# Self-Test: Binder Substitutions Against a Fur Family Regulator

The target is a Fur family ferric uptake transcriptional regulator from Phycicoccus.

Target sequence: MNPAVGYLTHLADQEGVTPIHNHEPSFWLRARLVDLHSRWNTGRMLTCRHVLTQPGGVFITALWLPEVMVCTSCAVDALRLPAAADLTCDRCSAPDPKTRAVAVDEQGVIVTFGLCPDCYRREMPA

Starting design of the binder: NELSFKLIYDKEKRRVYIYDGEKVVFEKSDVDDSENGYNEVIIEFYEFLLYEEDEEEDDDGPELYRYEREGNTVKLYNPKNPKSIKVFIEVLQ

Modelled complex:
Amino acid sequence: MNPAVGYLTHLADQEGVTPIHNHEPSFWLRARLVDLHSRWNTGRMLTCRHVLTQPGGVFITALWLPEVMVCTSCAVDALRLPAAADLTCDRCSAPDPKTRAVAVDEQGVIVTFGLCPDCYRREMPA
Amino acid sequence: NELSFKLIYDKEKRRVYIYDGEKVVFEKSDVDDSENGYNEVIIEFYEFLLYEEDEEEDDDGPELYRYEREGNTVKLYNPKNPKSIKVFIEVLQ
Repeated sequence: MNPAVGYLTHLADQEGVTPIHNHEPSFWLRARLVDLHSRWNTGRMLTCRHVLTQPGGVFITALWLPEVMVCTSCAVDALRLPAAADLTCDRCSAPDPKTRAVAVDEQGVIVTFGLCPDCYRREMPA
Repeated sequence: NELSFKLIYDKEKRRVYIYDGEKVVFEKSDVDDSENGYNEVIIEFYEFLLYEEDEEEDDDGPELYRYEREGNTVKLYNPKNPKSIKVFIEVLQ
């Protein structure tokens, strides 16, 4: 089992983050993932020390901070948003108090983002 | 402010030495001959260099690092710290 997939189950149980599993990503999400891979391949990420020292670790990035990659222990503080920004949908940029956290596994890296209800419905499989 | 150093790994002793010119300024034993092993020493050395100016007060989350490799040289700095020291470490075979 991919360690990132195992941690997604933990996030769903403990943090209320909804995993997105086993589906072809939407055009929007594919574009975001392509951008992330470009950043990863350039090697200019801002990381915690644990990313640099722990082989095989589970690492997390967020679509609201795509230049940052951290380990699971550092994620809460490193990826923290102000309350108002935390309620802004990452897909449509609209503020929505019902915005919810979702996450995907992308080649062993957890990618998290917030979706308003309308965008959530569009990204989740039927 | 930029500082430059050399890192040498002694396979027989499994020990890393970091040099400023010809003077050893940092060392660590029981280091694996691997990129991750070297990174652990480099991070510890960087934190050692910041020791005297670092206060535990007003720490706004975990220290974040930009790590860049240019040939055999590792460049390490923290762009979120305005007093950040840029450290260049040439890793020698």

Every structure and every outcome below is computed; nobody has yet checked any of them at the bench.

## The helix at 44 and the loop at 64

Problem: The starting design is the first running best. Its modelled pose is too uncertain to assign contacts to E44, on the binder's first helix. Suppose E44L were present. Would this be predicted to become a poorer binder of the target?

Solution: No, about as good as before, by prediction. E44 stays. L44 has no reliable pose either, so the contacts cannot say why trading a charged side chain for a greasy one matters so little.

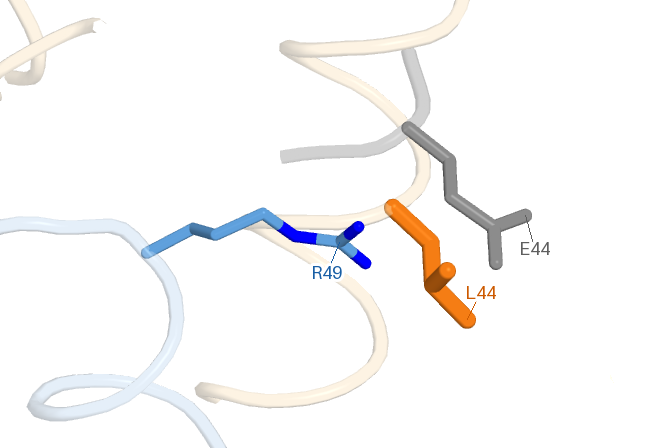
Close-up of E44L, with the old side chain in gray, the new one in orange and target residue R49 in blue. Dashes in these pictures mark polar contacts in a single prediction; the text counts only contacts that most of the models share.

Problem: Consider L64A, in a binder loop. The contacts of L64 are still unresolved. Does the substitution raise, lower, or preserve predicted binding to the target?

Solution: It lowers it, according to the model, and L64 is kept. A64 has no dependable pose. Alanine is much smaller than leucine, so a loss of greasy surface is a plausible reason, though no contact confirms it.

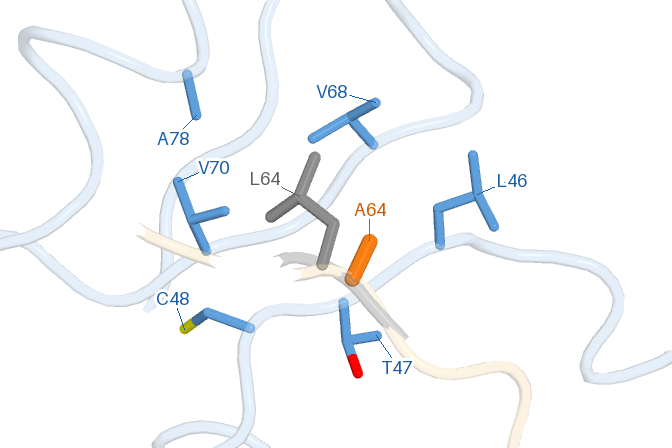
Close-up of L64A near target residues L46, T47, C48, V68, V70 and A78.

Problem: Would L64I, at the same loop position, leave the binder binding the target any differently from the running best, as predicted? The contacts of L64 remain unsettled.

Solution: Yes, more weakly, the prediction says, so L64 stays again. I64 also lacks a trustworthy pose. Isoleucine matches leucine in size and greasiness but branches closer to the backbone, so side-chain shape may matter here.

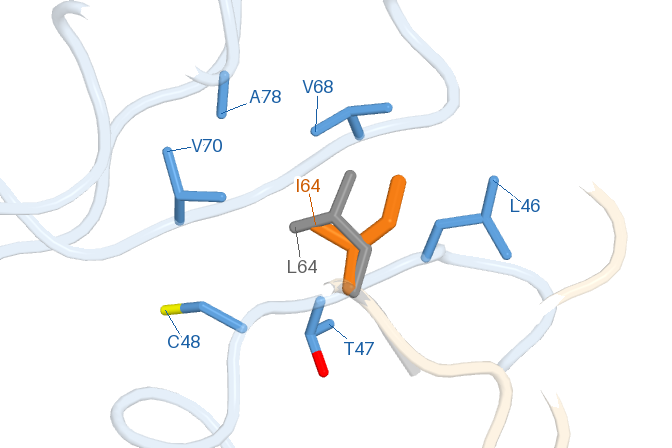
Close-up of L64I near target residues L46, T47, C48, V68, V70 and A78.

## The loop at 62 and its partners

Problem: P62 sits two residues before L64, and its contacts are not resolved. Suppose P62V were present. Would the binder be expected to become a poorer one?

Solution: No, a better one, by prediction, and V62 joins the running best. V62 now rests against the target's C74 and A78. A greasy side chain plausibly suits these small neighbours, but proline is greasy too, so the contacts do not fully explain the gain.

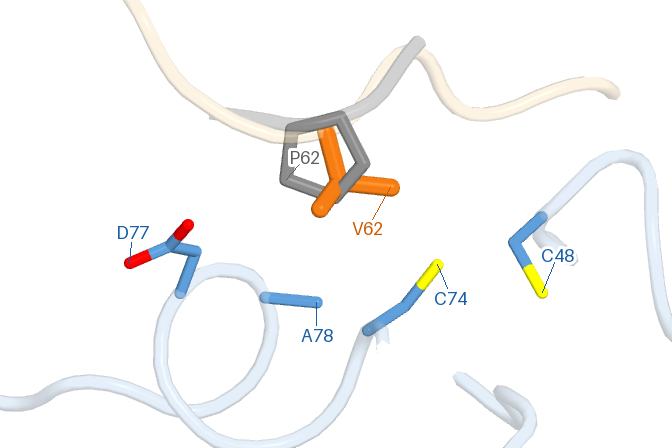
Close-up of P62V near target residues C48, C74, D77 and A78.

Problem: Consider N39W/V62P. On the helix, the side chain of N39 hydrogen-bonds to the backbone of the target's L52; in the loop, V62 touches C74 and A78. Does the pair raise, lower, or preserve predicted binding?

Solution: It lowers it, in the model's estimate, and neither substitution is kept. Neither W39 nor P62 has a clear pose. Tryptophan is far bulkier than asparagine and lacks its amide, which may hurt, but V62P alone restores the lower-ranked starting design, so the blame cannot be divided.

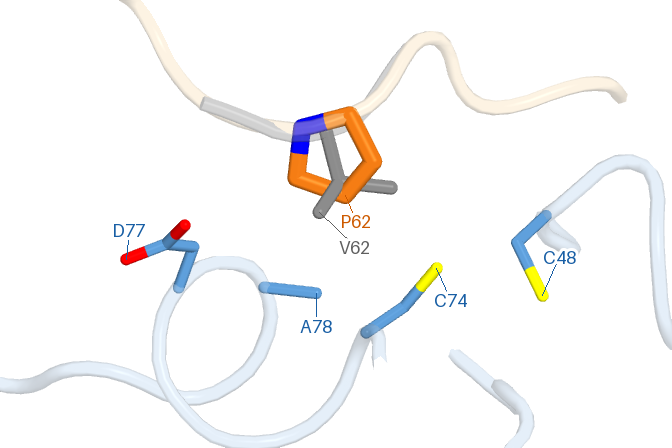
Close-up of V62P, from the N39W/V62P candidate, near target residues C48, C74, D77 and A78.

Problem: Would D33L/V62P leave the binder binding any differently from the running best, as predicted? D33, in a loop, has no lasting contact with the target, while V62 lies against C74 and A78.

Solution: Yes, more weakly, by prediction, and both substitutions are dropped. L33 finds no lasting contact either. P62 still meets C74 and A78 and adds D77, and L64 gains C48. The contacts therefore do not account for the loss, though undoing P62V is itself a predicted step down.

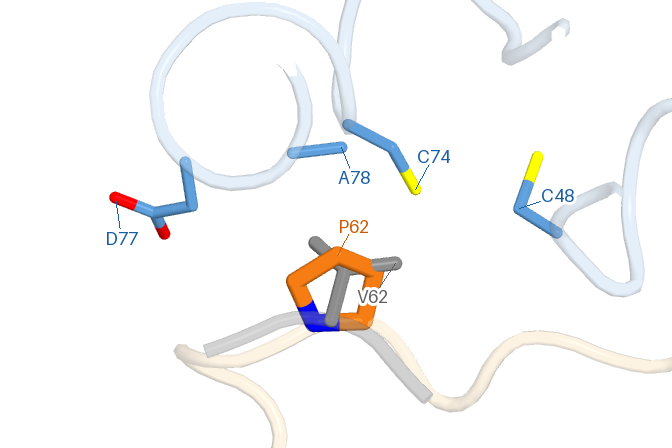
Close-up of V62P, from the D33L/V62P candidate, near target residues C48, C74, D77 and A78.

## From the loop into the strand, and across to N39

Problem: In the running best, L64 nestles against the target's T47 and V68. Next to it, on a strand, Y65 shares a backbone-to-backbone hydrogen bond with T47 and lies against C48 and R49. Suppose L64I/Y65F were present. Would this be a poorer binder, by prediction?

Solution: Yes, a poorer one, the model predicts, and L64 and Y65 both stay. I64 keeps T47 but loses V68. F65 keeps its backbone bond and neighbours and adds L52. Elsewhere, V62 reaches D77 and R66 reaches R44, while N39 loses its hydrogen bond to L52. That lost polar contact may contribute, but the two substitutions cannot be separated here.

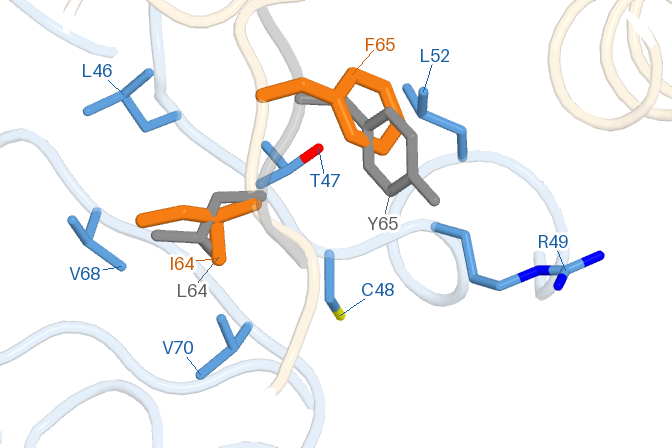
Close-up of L64I/Y65F near target residues L46, T47, C48, R49, L52, V68 and V70.

Problem: Consider N39F, on the helix, where the side chain of N39 hydrogen-bonds to the backbone of L52. Does it raise, lower, or preserve predicted binding?

Solution: It lowers it, and by a wide margin in the prediction. N39 remains. F39 has no reliable pose. Phenylalanine is larger and cannot make the hydrogen bond that asparagine's amide makes, which is a likely reason.

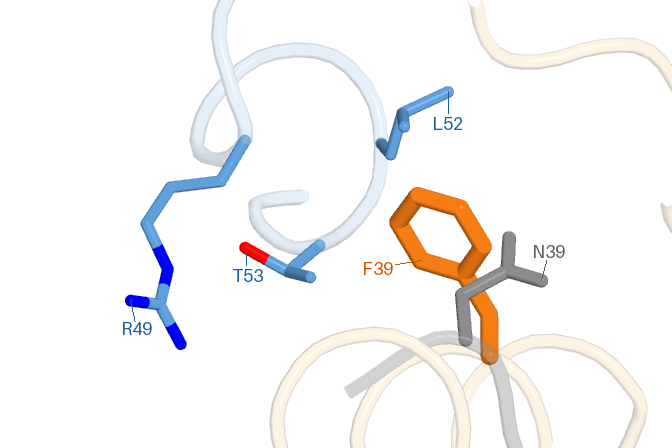
Close-up of N39F laid onto the earlier design's pose, near target residues R49, L52 and T53.

Problem: Would N39M leave the binder binding any differently from the running best, as modelled? The residue replaced is the same N39, with its side-chain hydrogen bond to the backbone of L52.

Solution: Yes, more weakly, by prediction, and N39 is retained. M39 does lie against L52, but it is nonpolar and cannot replace the hydrogen bond. Greasy contact alone seems not to make up for the lost polar one.

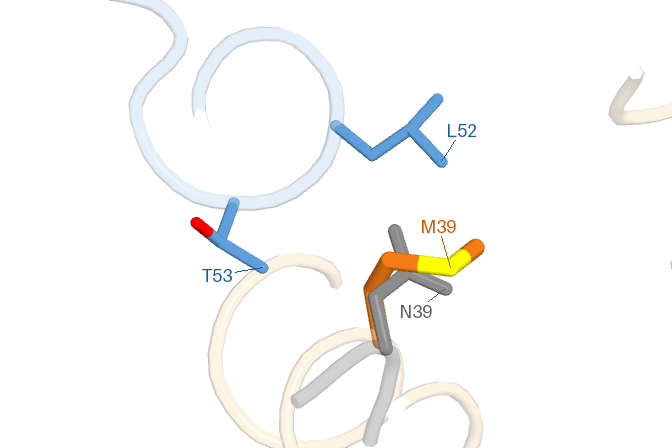
Close-up of N39M near target residues L52 and T53.

Problem: Y65 pairs with T47 through the backbone and rests on C48 and R49. Suppose Y65K were present. Would the binder be predicted to become a poorer one?

Solution: Yes, a far poorer one, in the model's view, so Y65 stays. K65 has no dependable pose. Lysine gives up the aromatic ring and brings a positive charge towards the target's own positive R49, a likely mismatch.

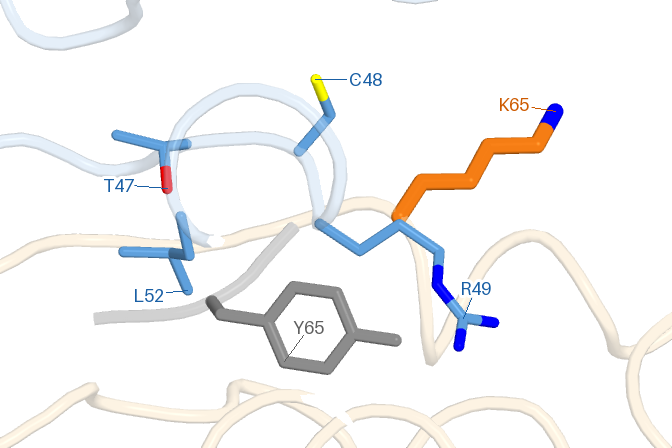
Close-up of Y65K laid onto the earlier design's pose, near target residues T47, C48, R49 and L52.

## The start of the helix, and the strand at 66 and 67

Problem: Consider N36P, near the start of the helix, where N36 lies against the target's T53 and P55. Does it raise, lower, or preserve predicted binding?

Solution: It raises it, by prediction, and P36 joins V62 in the running best. P36 touches the same two residues. N39 now also rests on L52, while Y65 no longer reaches C48. Proline's nonpolar ring may suit P55 better than a polar amide does, though the contacts barely change.

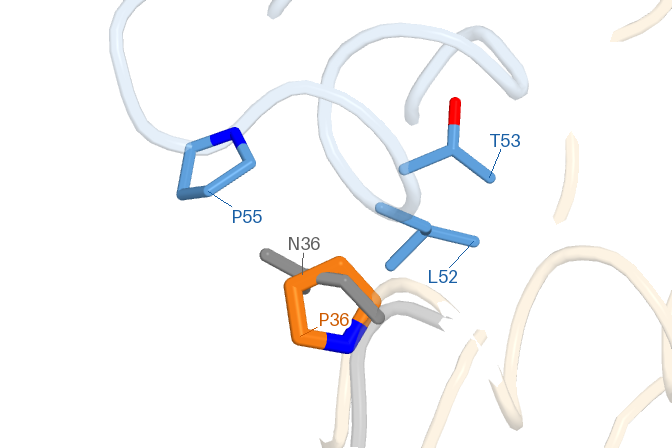
Close-up of N36P near target residues L52, T53 and P55.

Problem: Would R66P, on the strand, leave the binder binding any differently from the running best, as predicted? The side chain of R66 hydrogen-bonds to the backbone of R44 and lies along L46, although its positive charge sits close to that of R44.

Solution: Yes, far more weakly, the model predicts, and R66 is kept. P66 has no clear pose. Proline's short, nonpolar side chain cannot supply arginine's hydrogen bond or its reach, which probably outweighs any relief from the like charges.

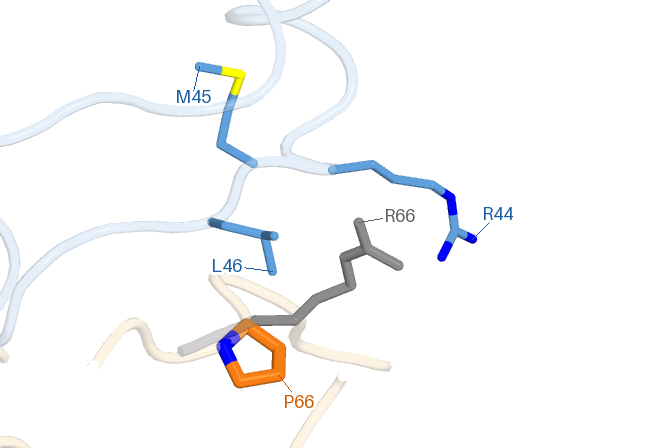
Close-up of R66P near target residues R44, M45 and L46.

Problem: One residue along the strand, Y67 rests on the target's L52. Suppose Y67N were present. Would this be expected to be a poorer binder?

Solution: No, about as good as before, by prediction, and Y67 stays. N67 still touches L52, and R66 now lies against R44 as well. An aromatic ring seems not to be essential at this spot.

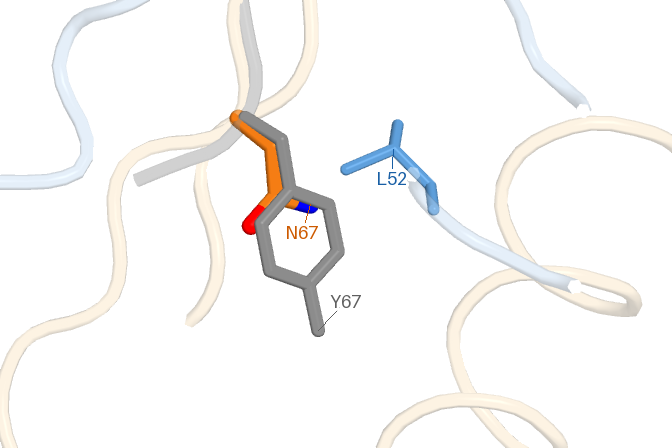
Close-up of Y67N near target residue L52.

## The helix around R49, and the loop beside it

Problem: Consider E40Q, on the helix, where E40 lies against T53. Does it raise, lower, or preserve predicted binding?

Solution: It preserves it, according to the prediction, and E40 remains. Q40 keeps the contact with T53. Glutamine is nearly the same size but uncharged, so the negative charge seems to matter little at 40 in this background.

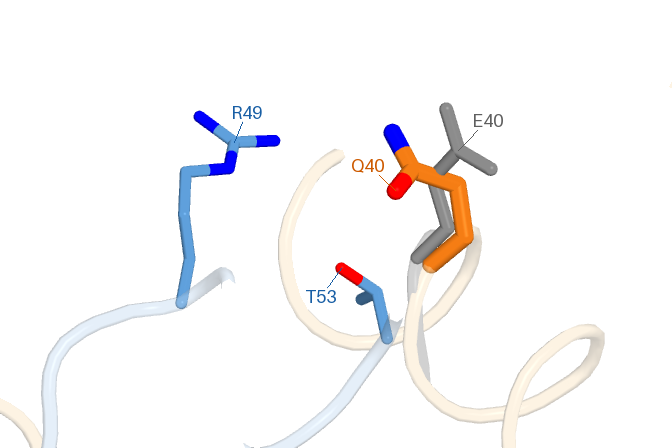
Close-up of E40Q near target residues R49 and T53.

Problem: Would E47P leave the binder binding any differently from the running best, as modelled? E47, farther along the helix, forms a salt bridge with the target's R49.

Solution: Yes, more weakly, by prediction, so E47 stays. P47 has no lasting contact with the target. Proline usually fits poorly within a helix, so strain there is a plausible reason.

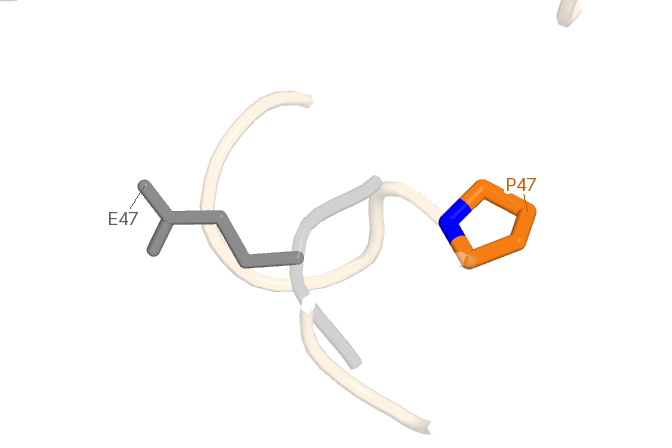
Close-up of E47P with the old binder laid onto the new pose; no target residue is close enough to be drawn.

Problem: L64 touches L46, T47 and V68, and Y65 has its backbone bond to T47 and rests on R49. Suppose L64A/Y65F were present. Would the binder be predicted to become a poorer one?

Solution: Yes, a far poorer one, the model suggests, and both original residues are kept. Neither A64 nor F65 has a trustworthy pose. Alanine's smaller size probably contributes, since L64A alone also ranks lower in the starting design, but the share due to Y65F is unknown.

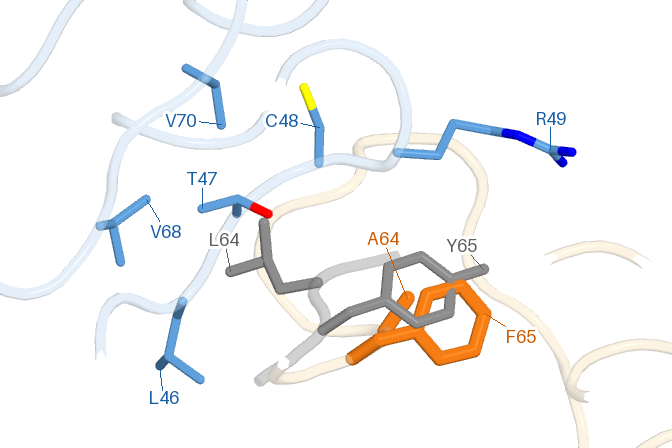
Close-up of L64A/Y65F laid onto the earlier design's pose, near target residues L46, T47, C48, R49, V68 and V70.

Problem: Consider E40L/V62P. E40 lies against T53, and V62 against C74 and A78. Does the pair raise, lower, or preserve predicted binding?

Solution: It lowers it, in the prediction, and E40 and V62 stay. L40 still meets T53, P62 meets C74, D77 and A78, and L64 adds C48. With contacts kept or gained, the loss goes unexplained, and neither substitution can be singled out.

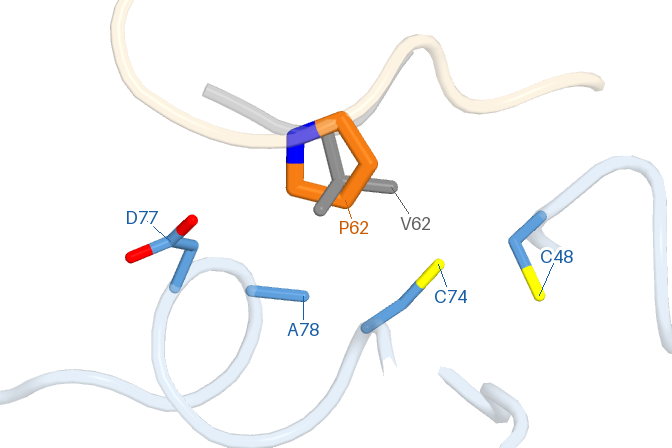
Close-up of V62P, from the E40L/V62P candidate, near target residues C48, C74, D77 and A78.

Problem: Would E47A leave the binder binding any differently from the running best, as predicted? E47 still has its salt bridge with R49.

Solution: No, essentially no differently, by prediction, and E47 is retained. A47 has no lasting contact, while the binder's K80 now rests on L46. Losing this one charge pair seems tolerable, which suggests that E47P suffers from proline itself more than from the missing charge.

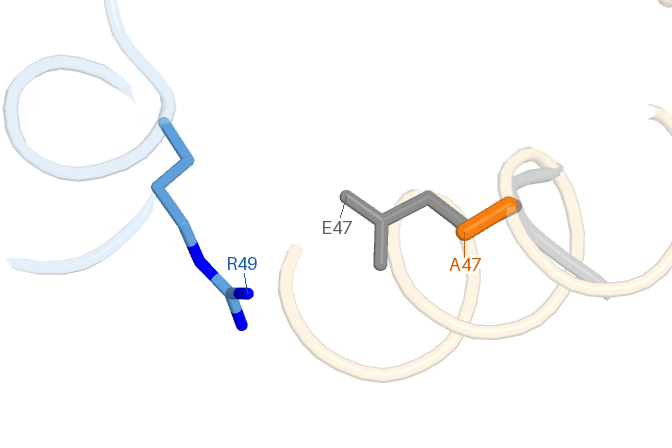
Close-up of E47A near target residue R49.

Problem: E44 only grazes the target's R49, and K83, on a later strand, has no lasting contact with the target. Suppose E44D/K83I were present. Would this be a poorer binder, by prediction?

Solution: No, a better one, the model predicts, and both substitutions enter the running best. D44 forms a salt bridge with R49, a natural match of opposite charges, while I83 still has no lasting contact. The salt bridge is a plausible cause, but the pair was never split.

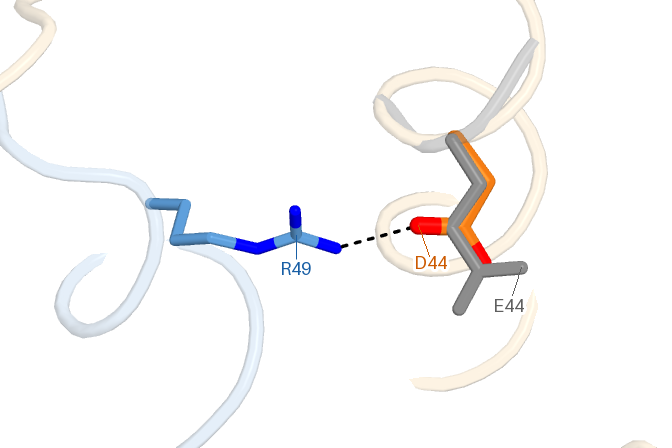
Close-up of E44D, from the E44D/K83I candidate, near target residue R49.

## The whole binder

The overall best combines N36P, E44D, P62V and K83I. It is predicted to be far better than the starting design, and its modelled interface is now confident.

Final design: NELSFKLIYDKEKRRVYIYDGEKVVFEKSDVDDSEPGYNEVIIDFYEFLLYEEDEEEDDDGVELYRYEREGNTVKLYNPKNPISIKVFIEVLQ

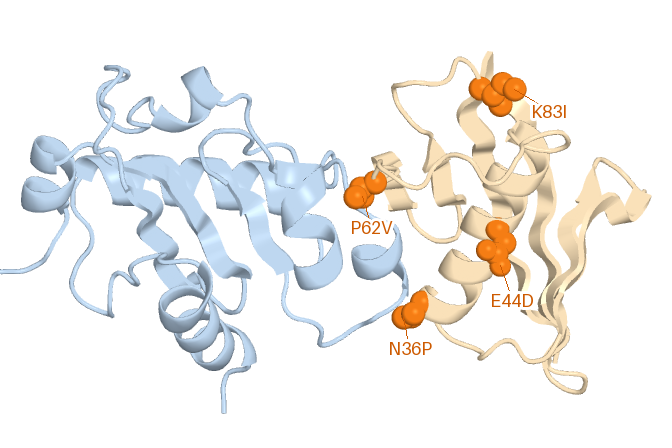
The whole final complex, with the target in pale blue, the binder in pale orange and the side chains that differ from the start as orange spheres.

## What this target wants from a binder

The predictions favor a greasy loop leading into a strand. At 64 they favor leucine: alanine and isoleucine each rank lower alone. At 62 valine beats proline, for reasons the contacts leave open. At 65 they favor tyrosine over lysine; phenylalanine was tried only alongside changes at 64, so the value of the hydroxyl is unknown. At 66 a long side chain that can hydrogen-bond to the backbone of R44 looks valuable, though only proline was tested against it. Position 67 appears tolerant, since asparagine does as well as tyrosine.

On the helix, the predictions favor a compact, polar asparagine at 39, bonded to the backbone of L52. Phenylalanine and methionine both rank lower there, as does tryptophan when paired with V62P. Proline is favored at 36, beside T53 and P55, but not at 47.

In the final model, E40, D44 and E47 all form salt bridges with R49, so acidic side chains suit this area. Still, no single charge looks decisive: E40Q and E47A each hold level, as E44L does in the starting design, and the gain with D44 arrives together with K83I.

The predictions therefore advise against shrinking or reshaping L64, putting bulky or purely greasy groups at 39, adding positive charge at 65, or placing proline at 47 or 66.